# Substitutions in a nanobody against an Enterobacteriaceae cytochrome

Target, a cytochrome from Enterobacteriaceae (possibly one domain of it): MTNETKPLTDFDQMMKDLSAENKPVEFGKYTFYVRPMTVAEYNIHTENDDKLSRDEETIFRCTMNKDGSQMFTNIEQVKLLNVQLRRVLIGNIAHLTLYIDPAVFEKK

Starting nanobody, numbered sequentially along the chain: QVQLVESGGGLVQAGGSLRLSCVVSGSISSFNIMGWYRQAPGKQRELVAAINSDGYTVYVDSVKGRFTISKDNAKKTVYLQMNSLKPEDTADYFCNLLQFGREVKNVWGQGTQVTVSS

Backbone model:
Amino acid sequence: MTNETKPLTDFDQMMKDLSAENKPVEFGKYTFYVRPMTVAEYNIHTENDDKLSRDEETIFRCTMNKDGSQMFTNIEQVKLLNVQLRRVLIGNIAHLTLYIDPAVFEKK
Amino acid sequence: QVQLVESGGGLVQAGGSLRLSCVVSGSISSFNIMGWYRQAPGKQRELVAAINSDGYTVYVDSVKGRFTISKDNAKKTVYLQMNSLKPEDTADYFCNLLQFGREVKNVWGQGTQVTVSS
């Protein structure tokens, strides 16, 4: 239908800026990195009625290494994290997904 | 630097048992996950079992009741006891260490082959 490559719209640029950088998350002496859910991932997340599996899937997808690669190689590893860490990770992922940092609008 | 060396693979008849060992050289953080993955020819590497620093374990459904992951902290070794082996368990088995800290380290061994004949 449309050309494969087209100029970014102002909206496309805003969405790129909002996901440009993984957020560091401190947990005691440990550092984790998270990213927001994409629109597609958010839809999958909100359509899953099983809160436990929903949160595990989102932590699995959105927890990153410092270099931007995915931290966990299998979702079952997420089940081995303690409850406090899982809550910190999911809370930060949800915050990034649902709340736009006003500083993003001040760049440039 | 951290290295993982697997051993204990081999050829075994269906219904038999093997015990894999993975020895860690170097420092292990107090917050880590160790595990065994396997890869059959032409397939993606898949989790088999994992154990965290507190000793809690997870298993994939296909091995539950047959395989047991365990560790010996003094020997810095993780084990996979594989009982009631089936031909579909044939694969290269890899040890993995995911250790957390100010810098996360994800380390893999070189693998050990398990072949289960019918």

Every structure and outcome here is a computed view of the interface, not a lab measurement.

## F31V and F100Y

F31V with F100Y probably makes a far worse binder. In the starting design, F31 in CDR1 rests on target Y30 and L85, while F100 in CDR3 sits among target Y30, F32, M71, F72 and L81. The variant cannot be placed reliably, so either the smaller valine or the added hydroxyl could be responsible.

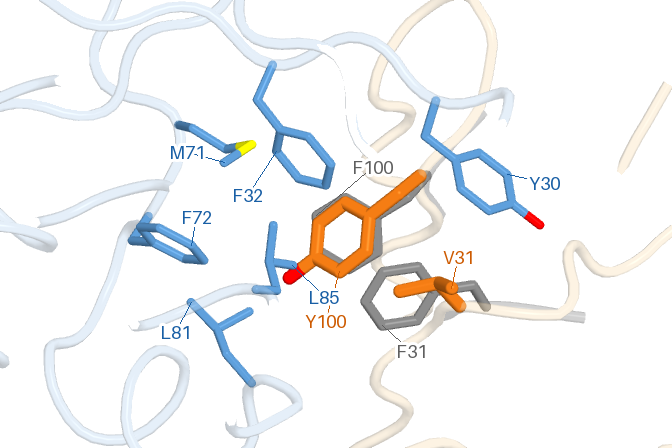
F31V and F100Y beside target Y30, F32, M71, F72, L81 and L85, with old side chains gray, new ones orange and target residues blue. Only one of the repeated predictions is pictured each time, with dashes for its possible hydrogen bonds; the text follows the consensus of the predictions, so the two can differ.

## F100W and G101N

Think of F100W with G101N as a predicted downgrade. Tryptophan keeps most of the phenylalanine's partners but misses target L81, and the backbone hydrogen bond from binder G101 to target T31 disappears. Binder F31 gains target F32, while binder Y37 stops packing against target T73. The two substitutions' effects cannot be separated.

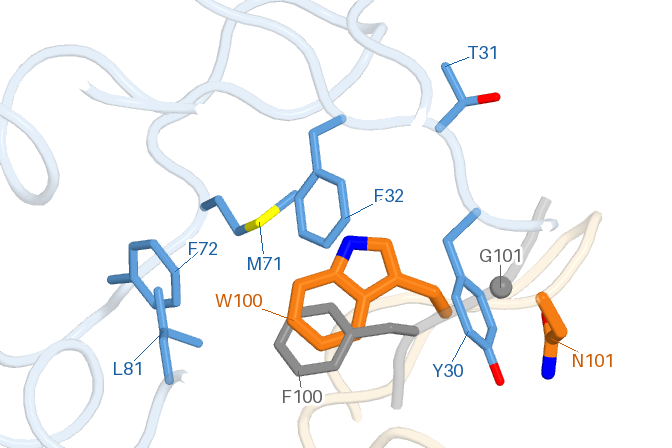
F100W and G101N with target Y30, T31, F32, M71, F72 and L81.

## G101K

For G101K, the computed call is strongly unfavorable. The glycine pairs backbone to backbone with T31 on a target strand, whereas the lysine variant has no dependable binding mode. That pairing plausibly needs glycine's flexibility or small size.

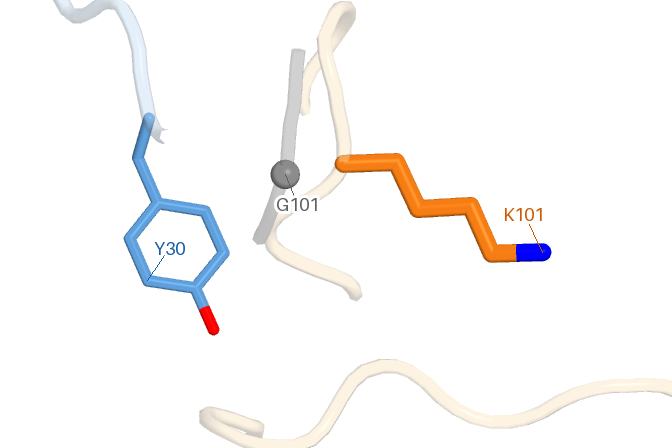
G101K near target Y30.

## N52L

With N52L, the nanobody is expected to bind far worse. N52 in CDR2 lies against target L80 and hydrogen-bonds to its backbone. Leucine's side chain is similar in size but cannot make that bond, which may be why no convincing complex emerges.

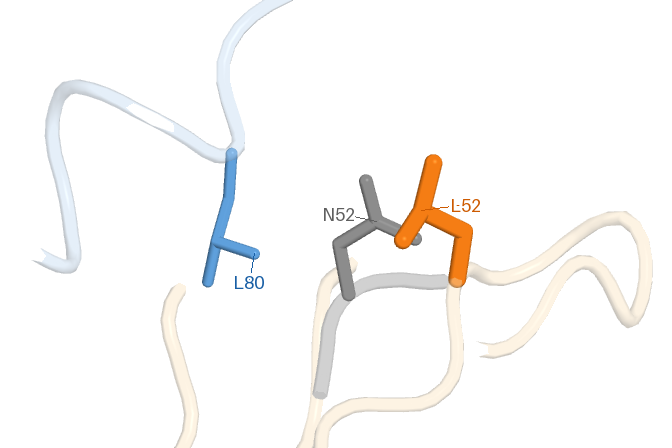
N52L beside target L80.

## F100M and G101I

The modelled result for F100M with G101I is a large loss, and the variant's placement is uncertain. A flexible chain replaces the ring in the target's hydrophobic patch, and a branched residue replaces the glycine next to target T31. Either could hurt.

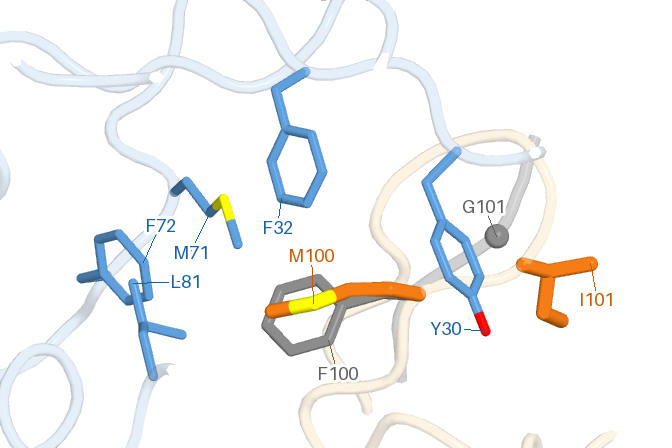
F100M and G101I with target Y30, F32, M71, F72 and L81.

## I33L and N52Y

I33L with N52Y likely gives a much poorer binder. Binder I33 normally contacts target Q77 and L80, and binder N52 bonds to the latter's backbone. With no trustworthy structure for the variant, losing that asparagine again is only a suspected cause.

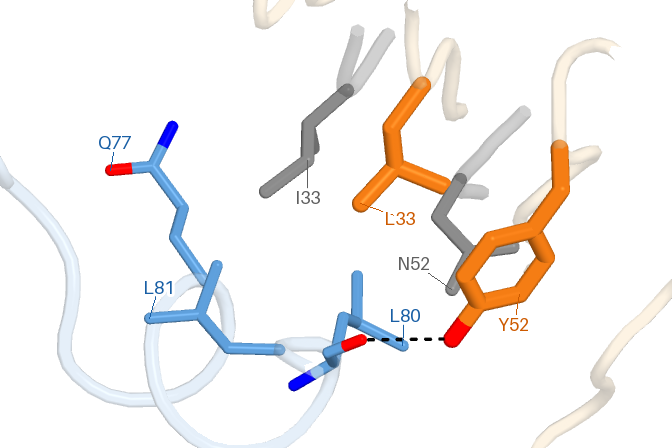
I33L and N52Y with target Q77, L80 and L81.

## Y56V and N106S

Y56V with N106S amounts to a predicted step down. Valine packs against target L80, which the CDR2 tyrosine only grazes, while serine gives up the asparagine's faint contact with target T73. Binder I33 also loses its packing with target Q77, and binder F100 with target L81, perhaps outweighing the local gain.

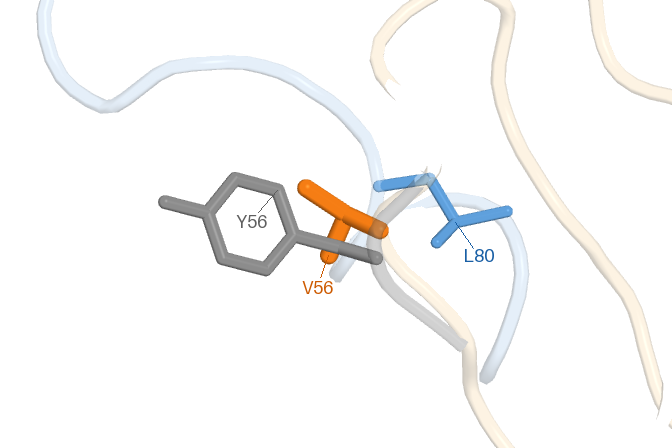
Y56V beside target L80.

## V104T and K105R

The computed verdict on V104T with K105R is strongly favorable, and both carry forward. Threonine lies against target M71 just as valine does, and neither lysine nor arginine at binder position 105 holds a steady target contact. The contacts do not explain the gain, and neither substitution can be credited alone.

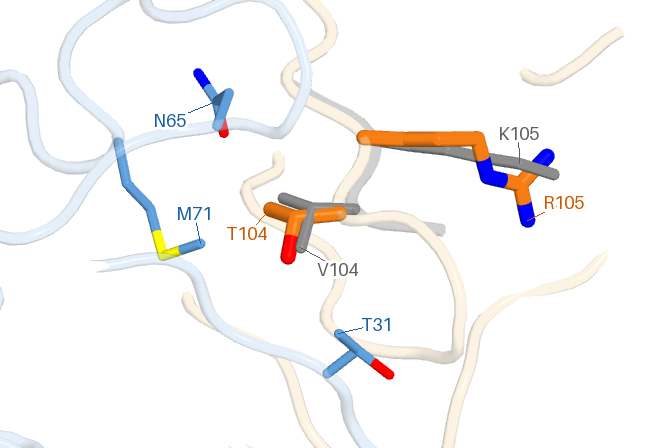
V104T and K105R with target T31, N65 and M71.

## F100I

Make F100I and predicted binding falls far below that of the best design so far. Isoleucine keeps target F32 and M71 but loses Y30, F72 and L81. The smaller, branched side chain seems unable to span the patch that the ring covers.

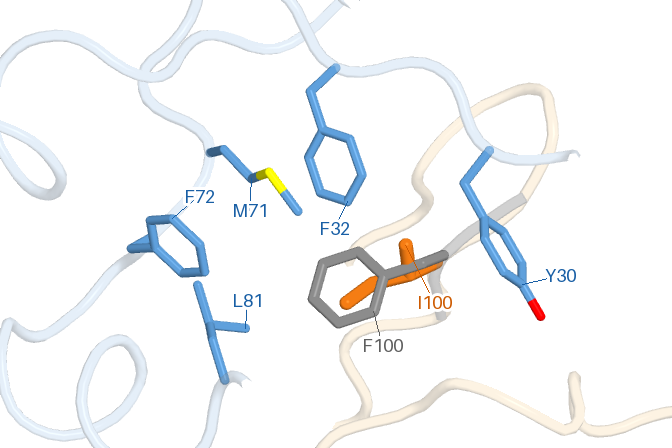
F100I with target Y30, F32, M71, F72 and L81.

## F31G and R102Y

F31G with R102Y comes out as a modelled loss. Glycine trades packing against target Y30 and L85 for a backbone hydrogen bond to Y30. Tyrosine, like the arginine, only skims target K29 and T31, and also brushes K66. Binder E103 gains packing and a salt bridge with target K66, apparently too little to compensate.

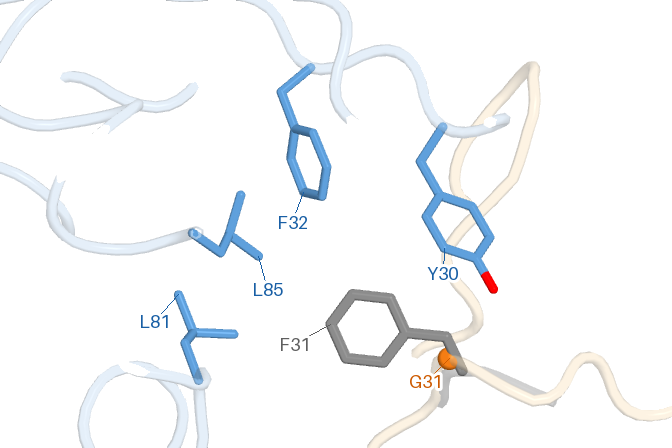
F31G with target Y30, F32, L81 and L85.

## R102Y and T104I

R102Y with T104I is probably a far weaker binder. Beforehand, binder R102 lightly touches target K29 and T31, and binder T104 sits against target M71. The new complex is too uncertain to show which substitution does the damage.

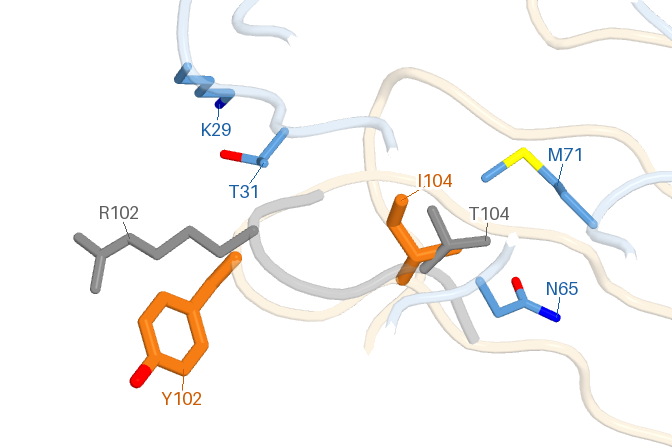
R102Y and T104I with target K29, T31, N65 and M71.

## I33L and L98V

Consider I33L with L98V a large predicted downgrade. Leucine at binder position 33 retains target Q77 and L80, but valine at 98 loses target F72 and barely reaches Q77. Shortening residue 98 looks like the problem, though no variant isolates it.

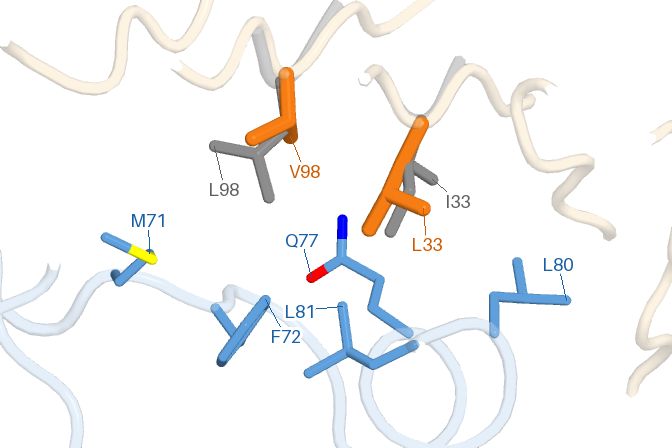
I33L and L98V with target M71, F72, Q77, L80 and L81.

## N96Q

The prediction for N96Q is favorable, and it joins the best design so far. Asparagine at the base of CDR3 scarcely reaches target Q77, whereas glutamine hydrogen-bonds to target T73 and Q77. The extra methylene presumably brings the same amide within bonding distance.

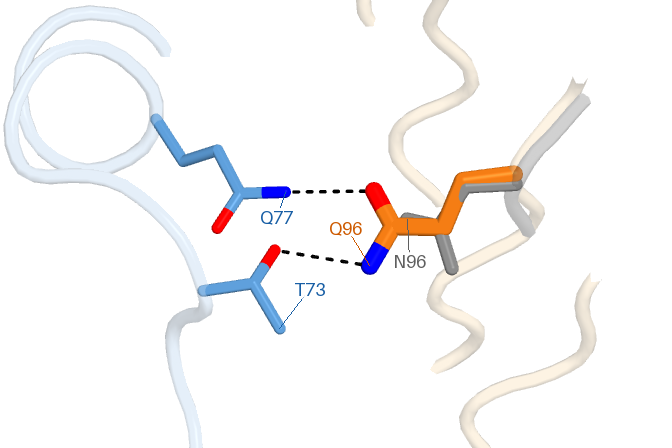
N96Q with target T73 and Q77.

## F31I and Y56I

If F31I and Y56I are made, binding is expected to weaken. Binder I31 keeps target Y30 but loses L85, while binder I56 firms up the contact with target L80. Binder R102 also loses interactions it has in the best design so far: a salt bridge to target E26, packing against target K29 and a hydrogen bond to that lysine's backbone.

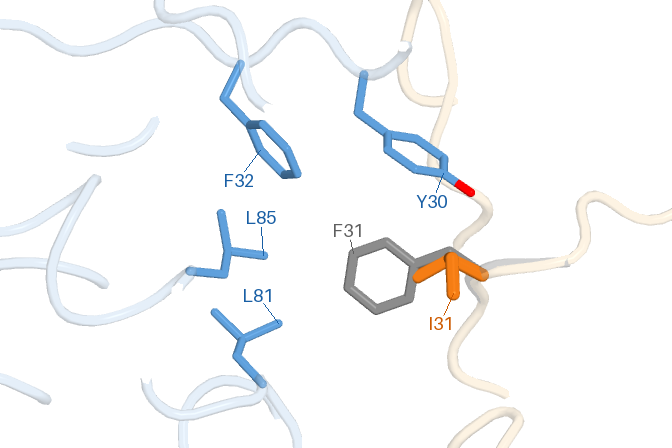
F31I with target Y30, F32, L81 and L85.

## N52F

N52F results in a large computed loss, with no reliable docking. Like leucine and tyrosine, phenylalanine lacks the amide that bonds to the backbone of target L80. This suggests that hydrophobic bulk cannot stand in for that bond.

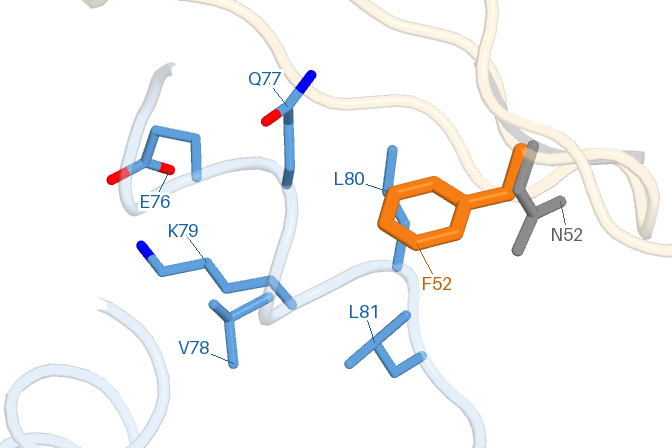
N52F, laid onto the earlier design's pose, with target residues E76 through L81.

## Y56L and F100I

Y56L with F100I probably makes a worse binder. Leucine sits more closely against target L80 than tyrosine does, but isoleucine loses target F72. Hydrogen bonds also disappear from binder Y37 to target Q77, and from binder R102 to target T31 and the K29 backbone. The drop is smaller than for F100I alone, but the parent design differs, so Y56L cannot be called a rescue.

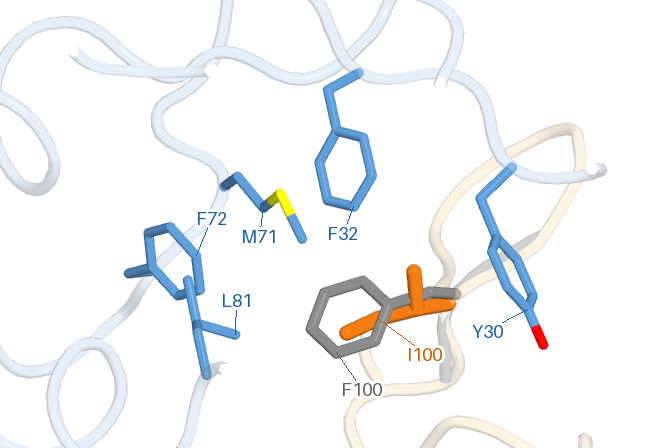
F100I with target Y30, F32, M71, F72 and L81.

## Y56W

Think of Y56W as roughly neutral for predicted binding, so the tyrosine stays. Tryptophan turns a glancing contact with target L80 into packing against both L80 and N82, but added contact here seems to buy little.

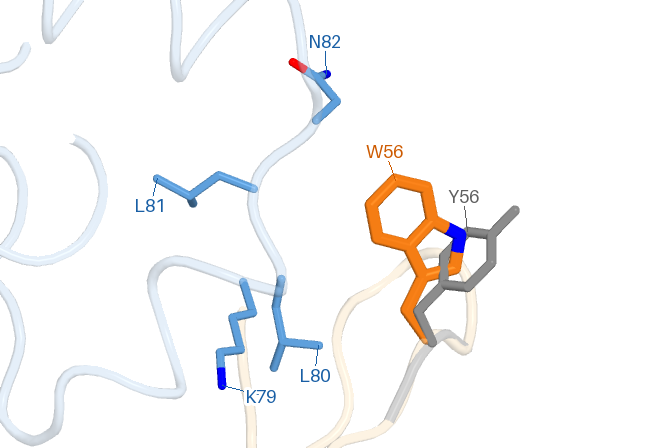
Y56W with target K79, L80, L81 and N82.

## F100L

For F100L, the modelled call is strongly unfavorable. Leucine holds target F32 and M71 but lets go of Y30 and F72. As with isoleucine, hydrophobicity seems insufficient without the ring's reach and flat shape.

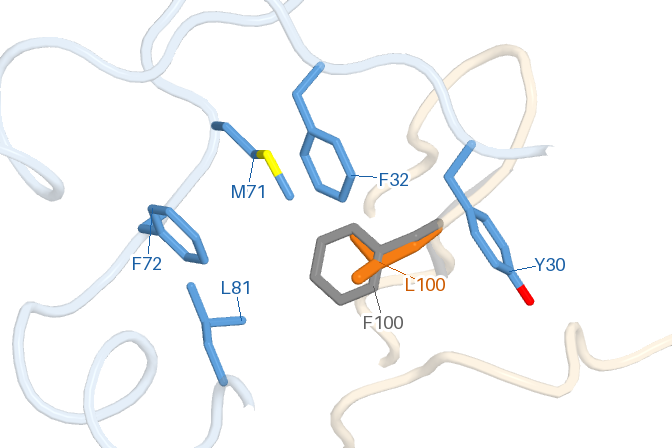
F100L with target Y30, F32, M71, F72 and L81.

## What this target wants from a binder

The best design overall carries V104T, K105R and N96Q, and is predicted to bind far better than the start, with a confidently modelled interface.

Final sequence: QVQLVESGGGLVQAGGSLRLSCVVSGSISSFNIMGWYRQAPGKQRELVAAINSDGYTVYVDSVKGRFTISKDNAKKTVYLQMNSLKPEDTADYFCQLLQFGRETRNVWGQGTQVTVSS

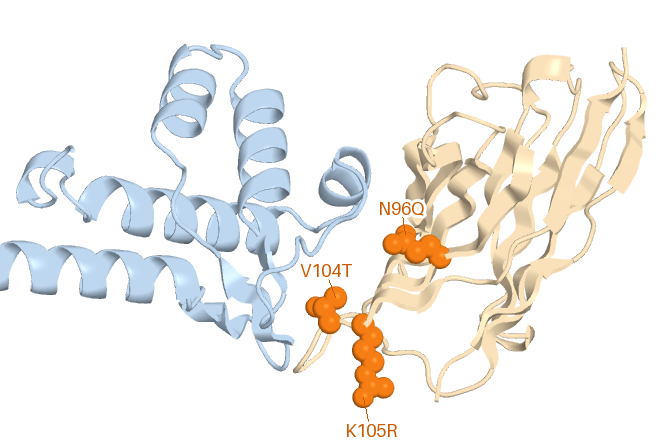
The final complex, with the target pale blue, the binder pale orange and the side chains changed by N96Q, V104T and K105R as orange spheres.

The predictions favor phenylalanine at binder position 100, covering target Y30, F32, M71 and F72. Around it, they support keeping binder F31 against target Y30 and L85, and binder L98 against target F72, although those positions change only in paired substitutions. Binder I33, L47 and V58 supply further packing along the target stretch from N74 to L80.

The preferred polar contacts appear to depend on precise geometry. They call for glycine at binder position 101 to pair with target T31, asparagine at 52 for the target L80 backbone, and glutamine at 96 to join binder Y37 in bonding to target T73 and Q77. In the final model, binder R102 engages target E26, K29 and T31. Binder T104 and R105 are best kept as a pair, though their benefit is unexplained.

The predictions argue against aliphatic replacements for binder F100, side chains at 101, and hydrophobic or aromatic residues at 52. They also give no reason to chase extra packing at binder position 56, since no variant that adds it comes out ahead.